Scientist: A tyrosine near the N terminus stands out at this site on the target, a BrnT family toxin from Alphaproteobacteria.

The target sequence is: MQIDYDHKKRDSNLEKHGVDFLVAALIFENTTLTKEDTRKDYGEQRFISLGSVDGDVYSVTHTERDGRIRIISAWKGGRKEHDEYQKHIAR

The starting nanobody is: QLQLVESGGGLVQAGGSLRLSCTASGSTDLMGWFRQGPGKEREFVASISTRSGSTYYVDSVKGRFTISRDNAKNTLYLQMNSLKSEDTAVYYCAALPDKSTPGRLHWGKGTRVTVSS

How do they meet?

Colleague: Every structure and outcome here is a model's prediction, and none is an experimental measurement. Numbering runs sequentially along each chain, without an antibody scheme. That tyrosine, target Y5, lies against binder D29, L30 and L96. Binder F34, F44, L105 and W107 cover a hydrophobic helical patch formed by target L22, V23 and L26. Residues in and around the binder's CDR2 loop form hydrogen bonds with target H7, R10, D11 and D20.

Scientist: Taking that as the baseline, what does S49D+R51E+K99R do?

Colleague: The predicted effect is large and positive. In CDR2, D49 gains hydrogen bonds to target Y5 and H7, while E51 holds H7 as arginine did. In CDR3, lysine only grazed target D4, whereas R99 forms a salt bridge with it and contacts target R68, despite the like charge of nearby R70. Better polar pairing probably helps, though no edit is isolated. All three enter the baseline.

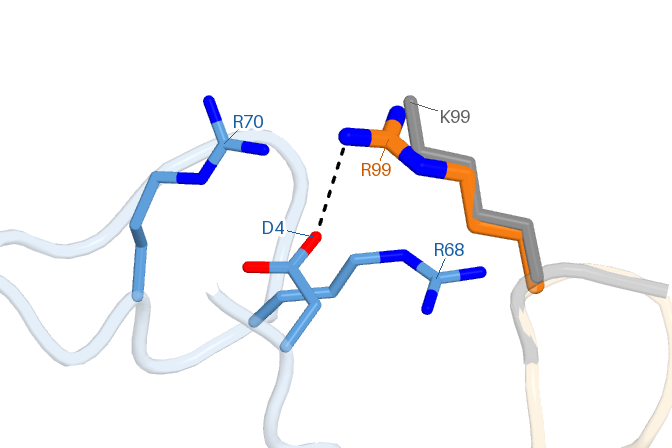
K99R is shown with the old side chain gray, the new one orange, and target D4, R68 and R70 blue. Only one of the repeated predictions is pictured each time, with dashes for its possible hydrogen bonds; a bond that most other predictions lack is treated as absent in the text.

Scientist: What about D29P+M31F+T55M?

Colleague: That variant is a much poorer predicted binder. In CDR1, D29 rests against target Y5 and bonds to it through the backbone. Proline, which has no amide hydrogen and restricts loop shape, loses both interactions. That is a plausible cause, although F31 and M55, which offer the target little, could also disturb the nanobody itself.

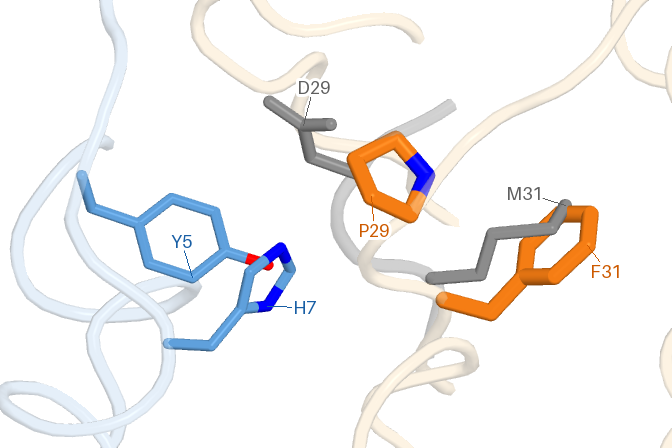
D29P+M31F is shown with target Y5 and H7.

Scientist: How does S54T+P102V+G103S fare?

Colleague: Its predicted effect is strongly negative. In CDR2, T54 keeps serine's backbone hydrogen bond to target R10 but loses the bond to D11, perhaps because branching redirects the hydroxyl. In CDR3, V102 gains contact with target Q2, and S103 a backbone bond with I3, without making up the difference.

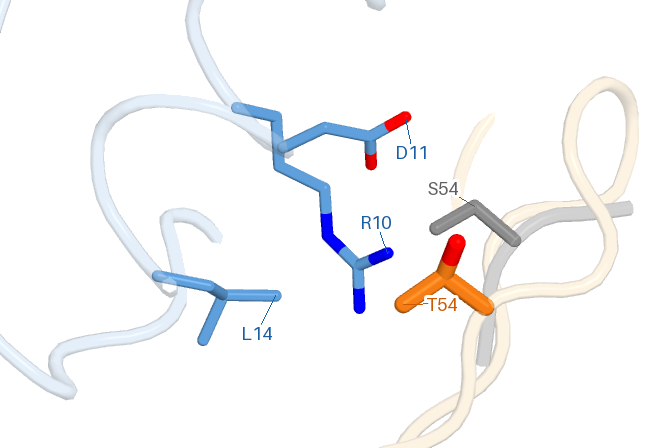
S54T appears beside target R10, D11 and L14.

Scientist: And D49G+Y56L+L96R?

Colleague: Predicted binding is far poorer, and the nanobody docks differently. Binder position 49 loses its hydrogen bonds, and position 56 leaves target L14 and G18 for E29. In CDR3, L96 sat among target I3, Y5 and A25, but R96 pairs with target D56 and Y58. A charge probably suits the original hydrophobic spot badly, though all three edits remove contacts.

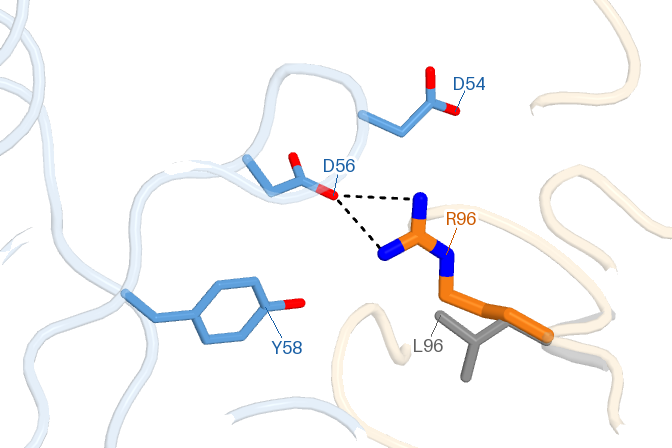
L96R is shown with target D54, D56 and Y58, the old binder laid onto the new pose.

Scientist: What happens with S47W+R99F+G103A?

Colleague: The predicted effect is sharply negative, and no reliable complex emerges. In the baseline, binder S47, just before CDR2, bonds to target R10 and D20, and binder R99 pairs with target D4. Bulky aromatics would likely disrupt those polar interactions, but the new contacts are unknown.

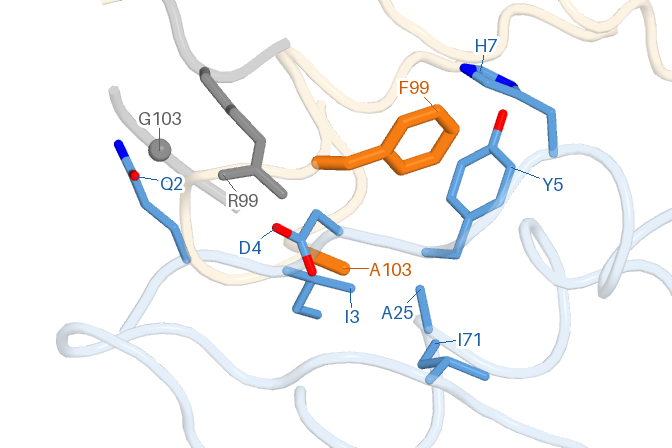
R99F+G103A is overlaid on the baseline pose with target Q2, I3, D4, Y5, H7, A25 and I71.

Scientist: Where does T55D+A95F+L96W land?

Colleague: It is a far poorer predicted binder, and the contacts don't explain why. W96 keeps leucine's partners, adds target L22 and bonds to the backbone of target I3. D55 stays peripheral, and F95 has no lasting target contact. Adjacent aromatics might strain the base of CDR3.

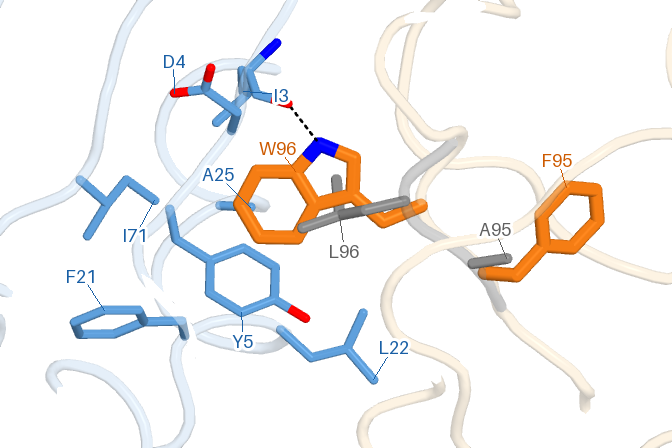
A95F+L96W is shown with target I3, D4, Y5, F21, L22, A25 and I71.

Scientist: What comes of D29R+G32N+Y56L?

Colleague: A large negative predicted effect, with the docking left uncertain. Binder D29 held target Y5, and Y56, just after CDR2, lay against target L14 and bonded to the backbone of G18. Leucine lacks both the ring and the hydroxyl. Asparagine may also crowd framework position 32, close to target L22.

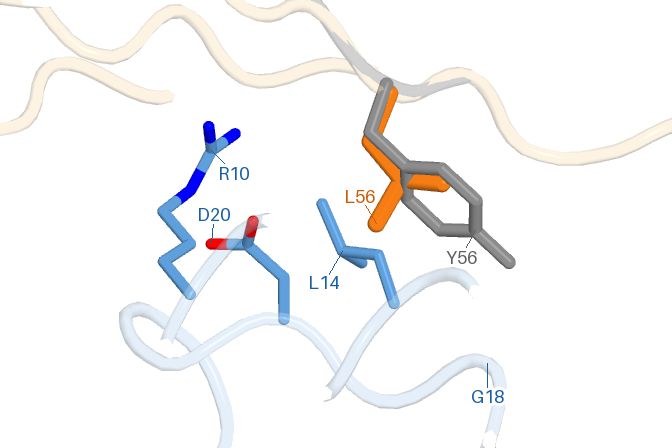
Y56L is overlaid on the baseline pose with target R10, L14, G18 and D20.

Scientist: How about I48Y+D49S+R99E?

Colleague: This is a much poorer predicted binder. S49 gives up aspartate's hydrogen bonds to target Y5 and H7. E99 leaves target D4 and R68 for H7, plausibly because D4 repels it. Binder D29 also rearranges its hold on target Y5, while Y48, at the start of CDR2, finds no stable partner.

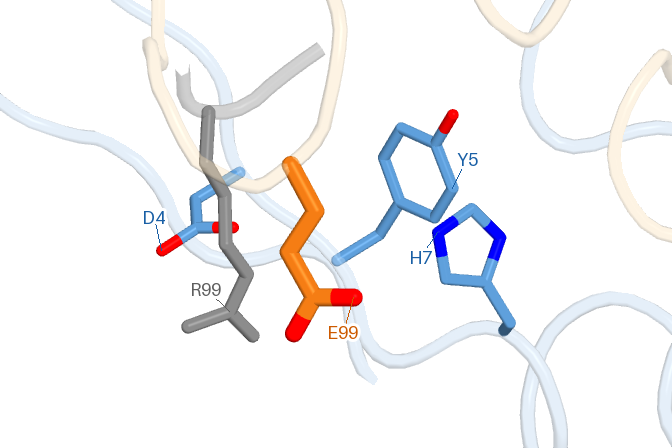
R99E is shown with target D4, Y5 and H7, the old binder laid onto the new pose.

Scientist: What does L30I+G32K+A94Y give?

Colleague: The predicted effect is strongly negative, without a dependable pose. In CDR1, L30 nestles among target Y5, R10, F21 and L22, where isoleucine's branching may fit differently. Binder G32 and A94 are small residues at the edge of target L22, so enlarging them could obstruct the same area.

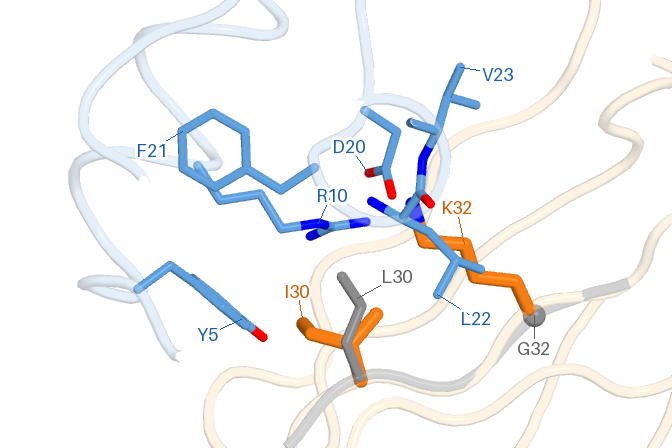
L30I+G32K is overlaid on the baseline pose with target Y5, R10, D20, F21, L22 and V23.

Scientist: And P97G+R99K+R104S, all in CDR3?

Colleague: Predicted binding is about unchanged, so the baseline stays. K99 loses the salt bridge to target D4, while S104 gains contact with target I3 and binder T101 gains a backbone bond to Q2. G97 is as peripheral as proline was. Either gains offset losses, or that salt bridge matters little.

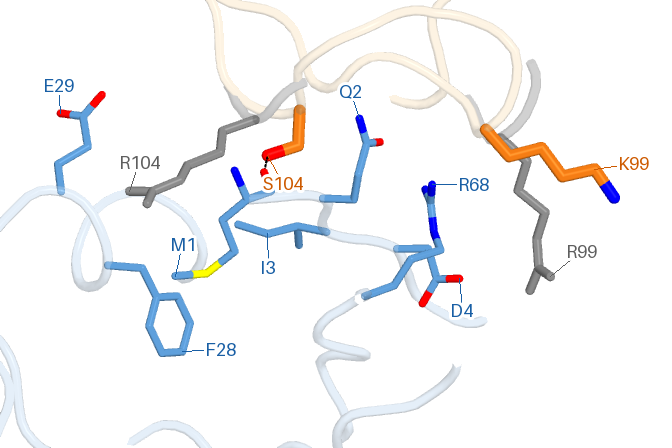
R99K+R104S appears with target M1, Q2, I3, D4, F28, E29 and R68.

Scientist: What about T50W+T101Q+R104G?

Colleague: That variant is a better predicted binder and becomes the baseline. Binder positions 101 and 104 previously just brushed the target's N terminus. Now Q101 bonds through its backbone to target Q2, and G104 pairs backbone to backbone with M1, perhaps helped by glycine's flexibility. Binder W107 also gains a hydrogen bond to target E29. In CDR2, W50, like threonine, makes no persistent contact, so any contribution is presumably indirect.

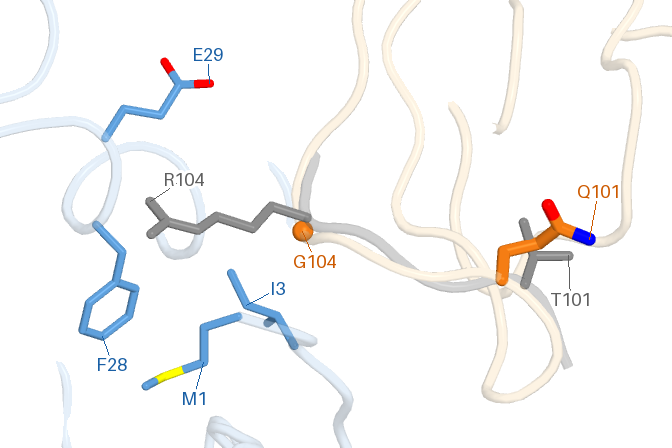
T101Q+R104G is shown with target M1, I3, F28 and E29.

Scientist: How does S47T+S54T+L96I compare?

Colleague: The predicted effect is large and negative, conservative as the edits look. I96 keeps target I3 but trades Y5 and A25 for L22. T54 again loses the hydrogen bond to target D11. T47 retains its bonds and presses against target D20 and L22, while binder F44 loses D20. These sites may be sensitive to branching close to the backbone.

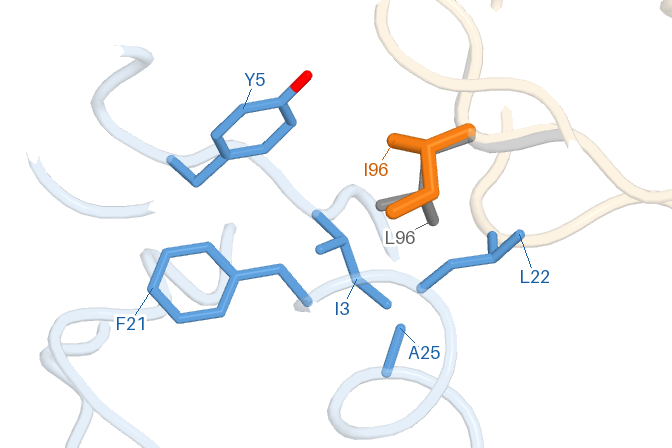
L96I appears among target I3, Y5, F21, L22 and A25.

Scientist: What follows from L30Y+S54K+L96W?

Colleague: A far poorer predicted binder, which cannot be placed with confidence. Both binder leucines flanking target Y5 become larger aromatics, which may overfill the space. Lysine also replaces the small hydroxyl side chain that bonded to target D11, and brings positive charge near target R10.

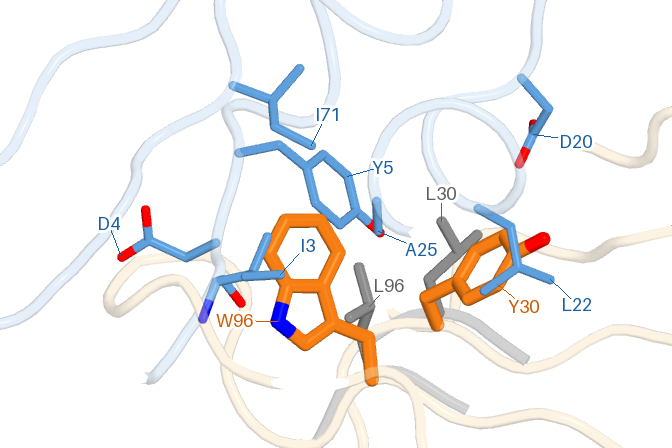
L30Y+L96W is overlaid on the baseline pose with target I3, D4, Y5, D20, L22, A25 and I71.

Scientist: And E51R+R99K+Q101T?

Colleague: The predicted effect is roughly neutral, and the baseline holds. R51 loses target H7, K99 loses the salt bridge but still touches target R68, and T101 keeps the backbone bond to Q2. All three restore starting residues at little cost, which suggests, without isolating it, that S49D mattered most in the first variant.

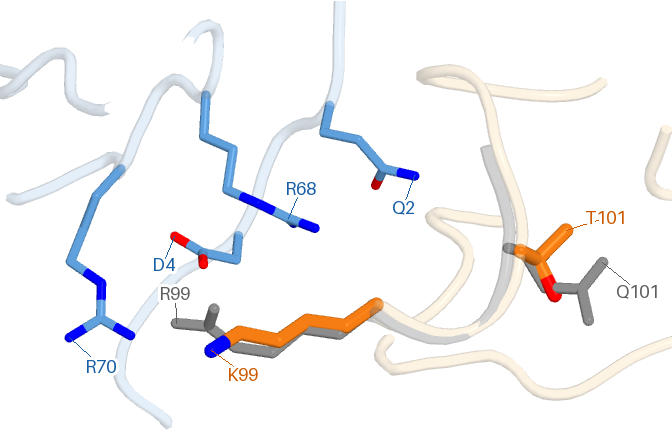
R99K+Q101T is shown with target Q2, D4, R68 and R70.

Scientist: What about R99K+Q101T+G104S?

Colleague: Predicted binding hardly moves, so these edits aren't kept. The salt bridge to target D4 and the backbone bonds to Q2 and M1 disappear, while binder L105 gains target A25. Those polar contacts therefore look dispensable, and contacts alone don't fully explain the earlier gain from T50W+T101Q+R104G.

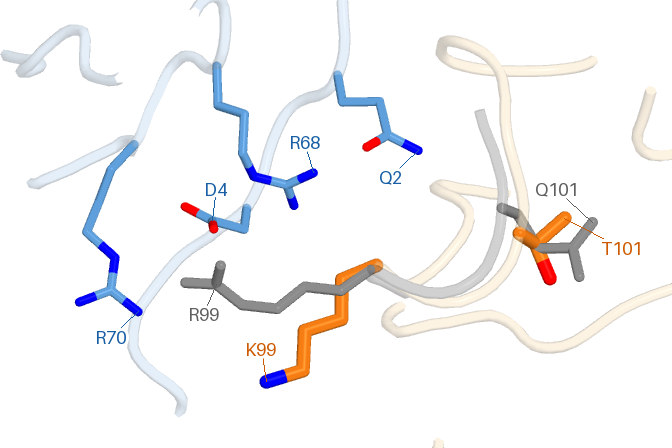
Target Q2, D4, R68 and R70 are drawn beside R99K+Q101T.

Scientist: How does D29F+L30H+G32N do?

Colleague: Its predicted effect is heavily negative, with no trustworthy pose. The variant replaces both CDR1 residues holding target Y5, and puts polar histidine where leucine met target F21 and L22. It also enlarges binder G32. Any of these could be responsible.

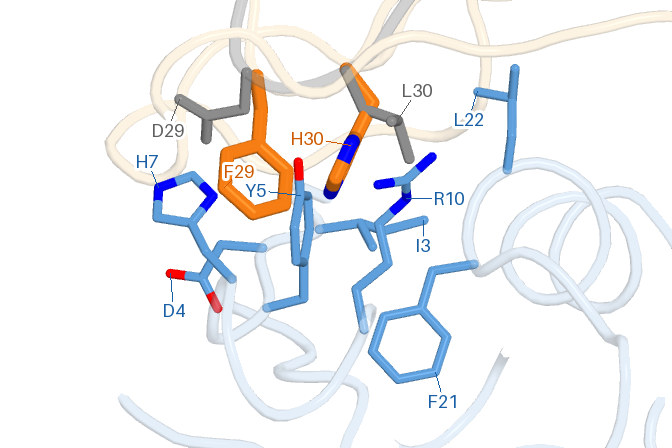
D29F+L30H is overlaid on the baseline pose with target I3, D4, Y5, H7, R10, F21 and L22.

Scientist: What happens with G32W+E51T+R99S?

Colleague: It is a much poorer predicted binder, and its placement is unresolved. The bonds from binder E51 to target H7 and from binder R99 to target D4 were lost before at little cost, so suspicion falls on tryptophan crowding the framework near target L22. Every variant enlarging G32 lacks a reliable pose, though always alongside other edits.

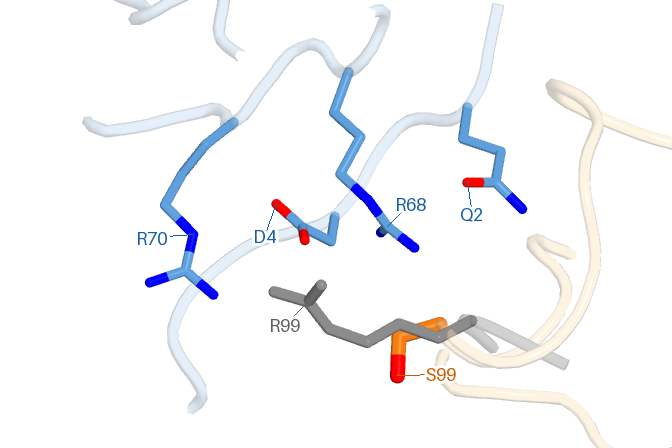
R99S is overlaid on the baseline pose with target Q2, D4, R68 and R70.

Scientist: And S47T+P97A+R99W?

Colleague: The predicted effect is strongly negative. W99 contacts target R68 but loses the D4 salt bridge, a loss tolerated with lysine. A97 remains marginal, and T47 keeps its bonds to target R10 and D20 while adding contact with D20 and L22. The contacts offer no clear cause. Both variants containing S47T fare badly, so its methyl may crowd the site, but tryptophan's bulk or an altered CDR3 shape could also matter.

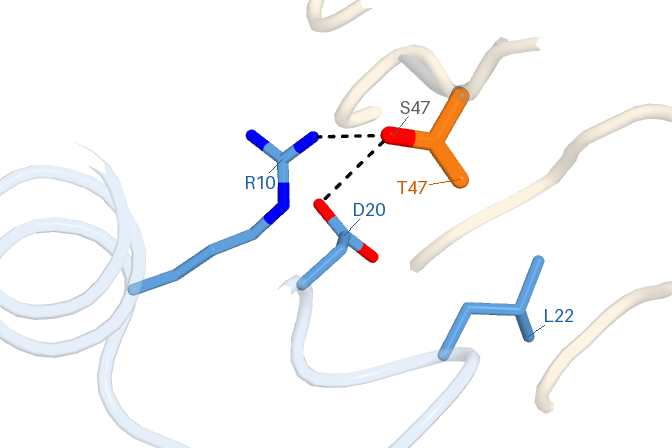
S47T is shown with target R10, D20 and L22.

Scientist: Which design comes out best overall?

Colleague: The one carrying S49D+T50W+R51E+K99R+T101Q+R104G. It is a far better predicted binder than the start, with a confidently modelled interface.

Its sequence is: QLQLVESGGGLVQAGGSLRLSCTASGSTDLMGWFRQGPGKEREFVASIDWESGSTYYVDSVKGRFTISRDNAKNTLYLQMNSLKSEDTAVYYCAALPDRSQPGGLHWGKGTRVTVSS

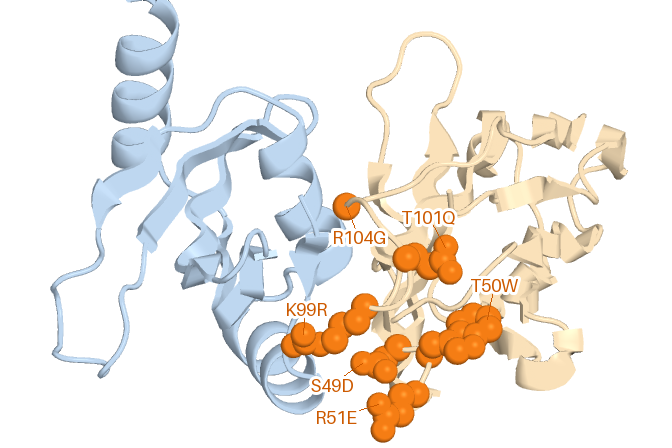
The whole final complex shows the target in pale blue and the binder in pale orange, with side chains that differ from the start as orange spheres.

Scientist: So what does this target want from a binder?

Colleague: The predictions favor a closely fitted hydrophobic center with polar partners around it. Binder leucines at 30 and 96, together with D29, surround target Y5. Binder F34, F44, L105 and W107 cover the target's L22, V23 and L26 patch, while binder R42 pairs with target D54.

Around CDR2, they favor serine at 47 for target R10 and D20, aspartate at 49 for target Y5 and H7, serine at 54 for target D11, and tyrosine at 56 for target L14 and G18. Binder positions 51, 101 and 104 allow some variation, and 99 accepts arginine or lysine.

Because the edits come in groups, the cautions are inferences: keep binder G32 small, and avoid proline at 29, threonine at 47 or 54, reshaping either central leucine, or removing the positive charge at 99. Extra contacts alone do not make a better predicted binder.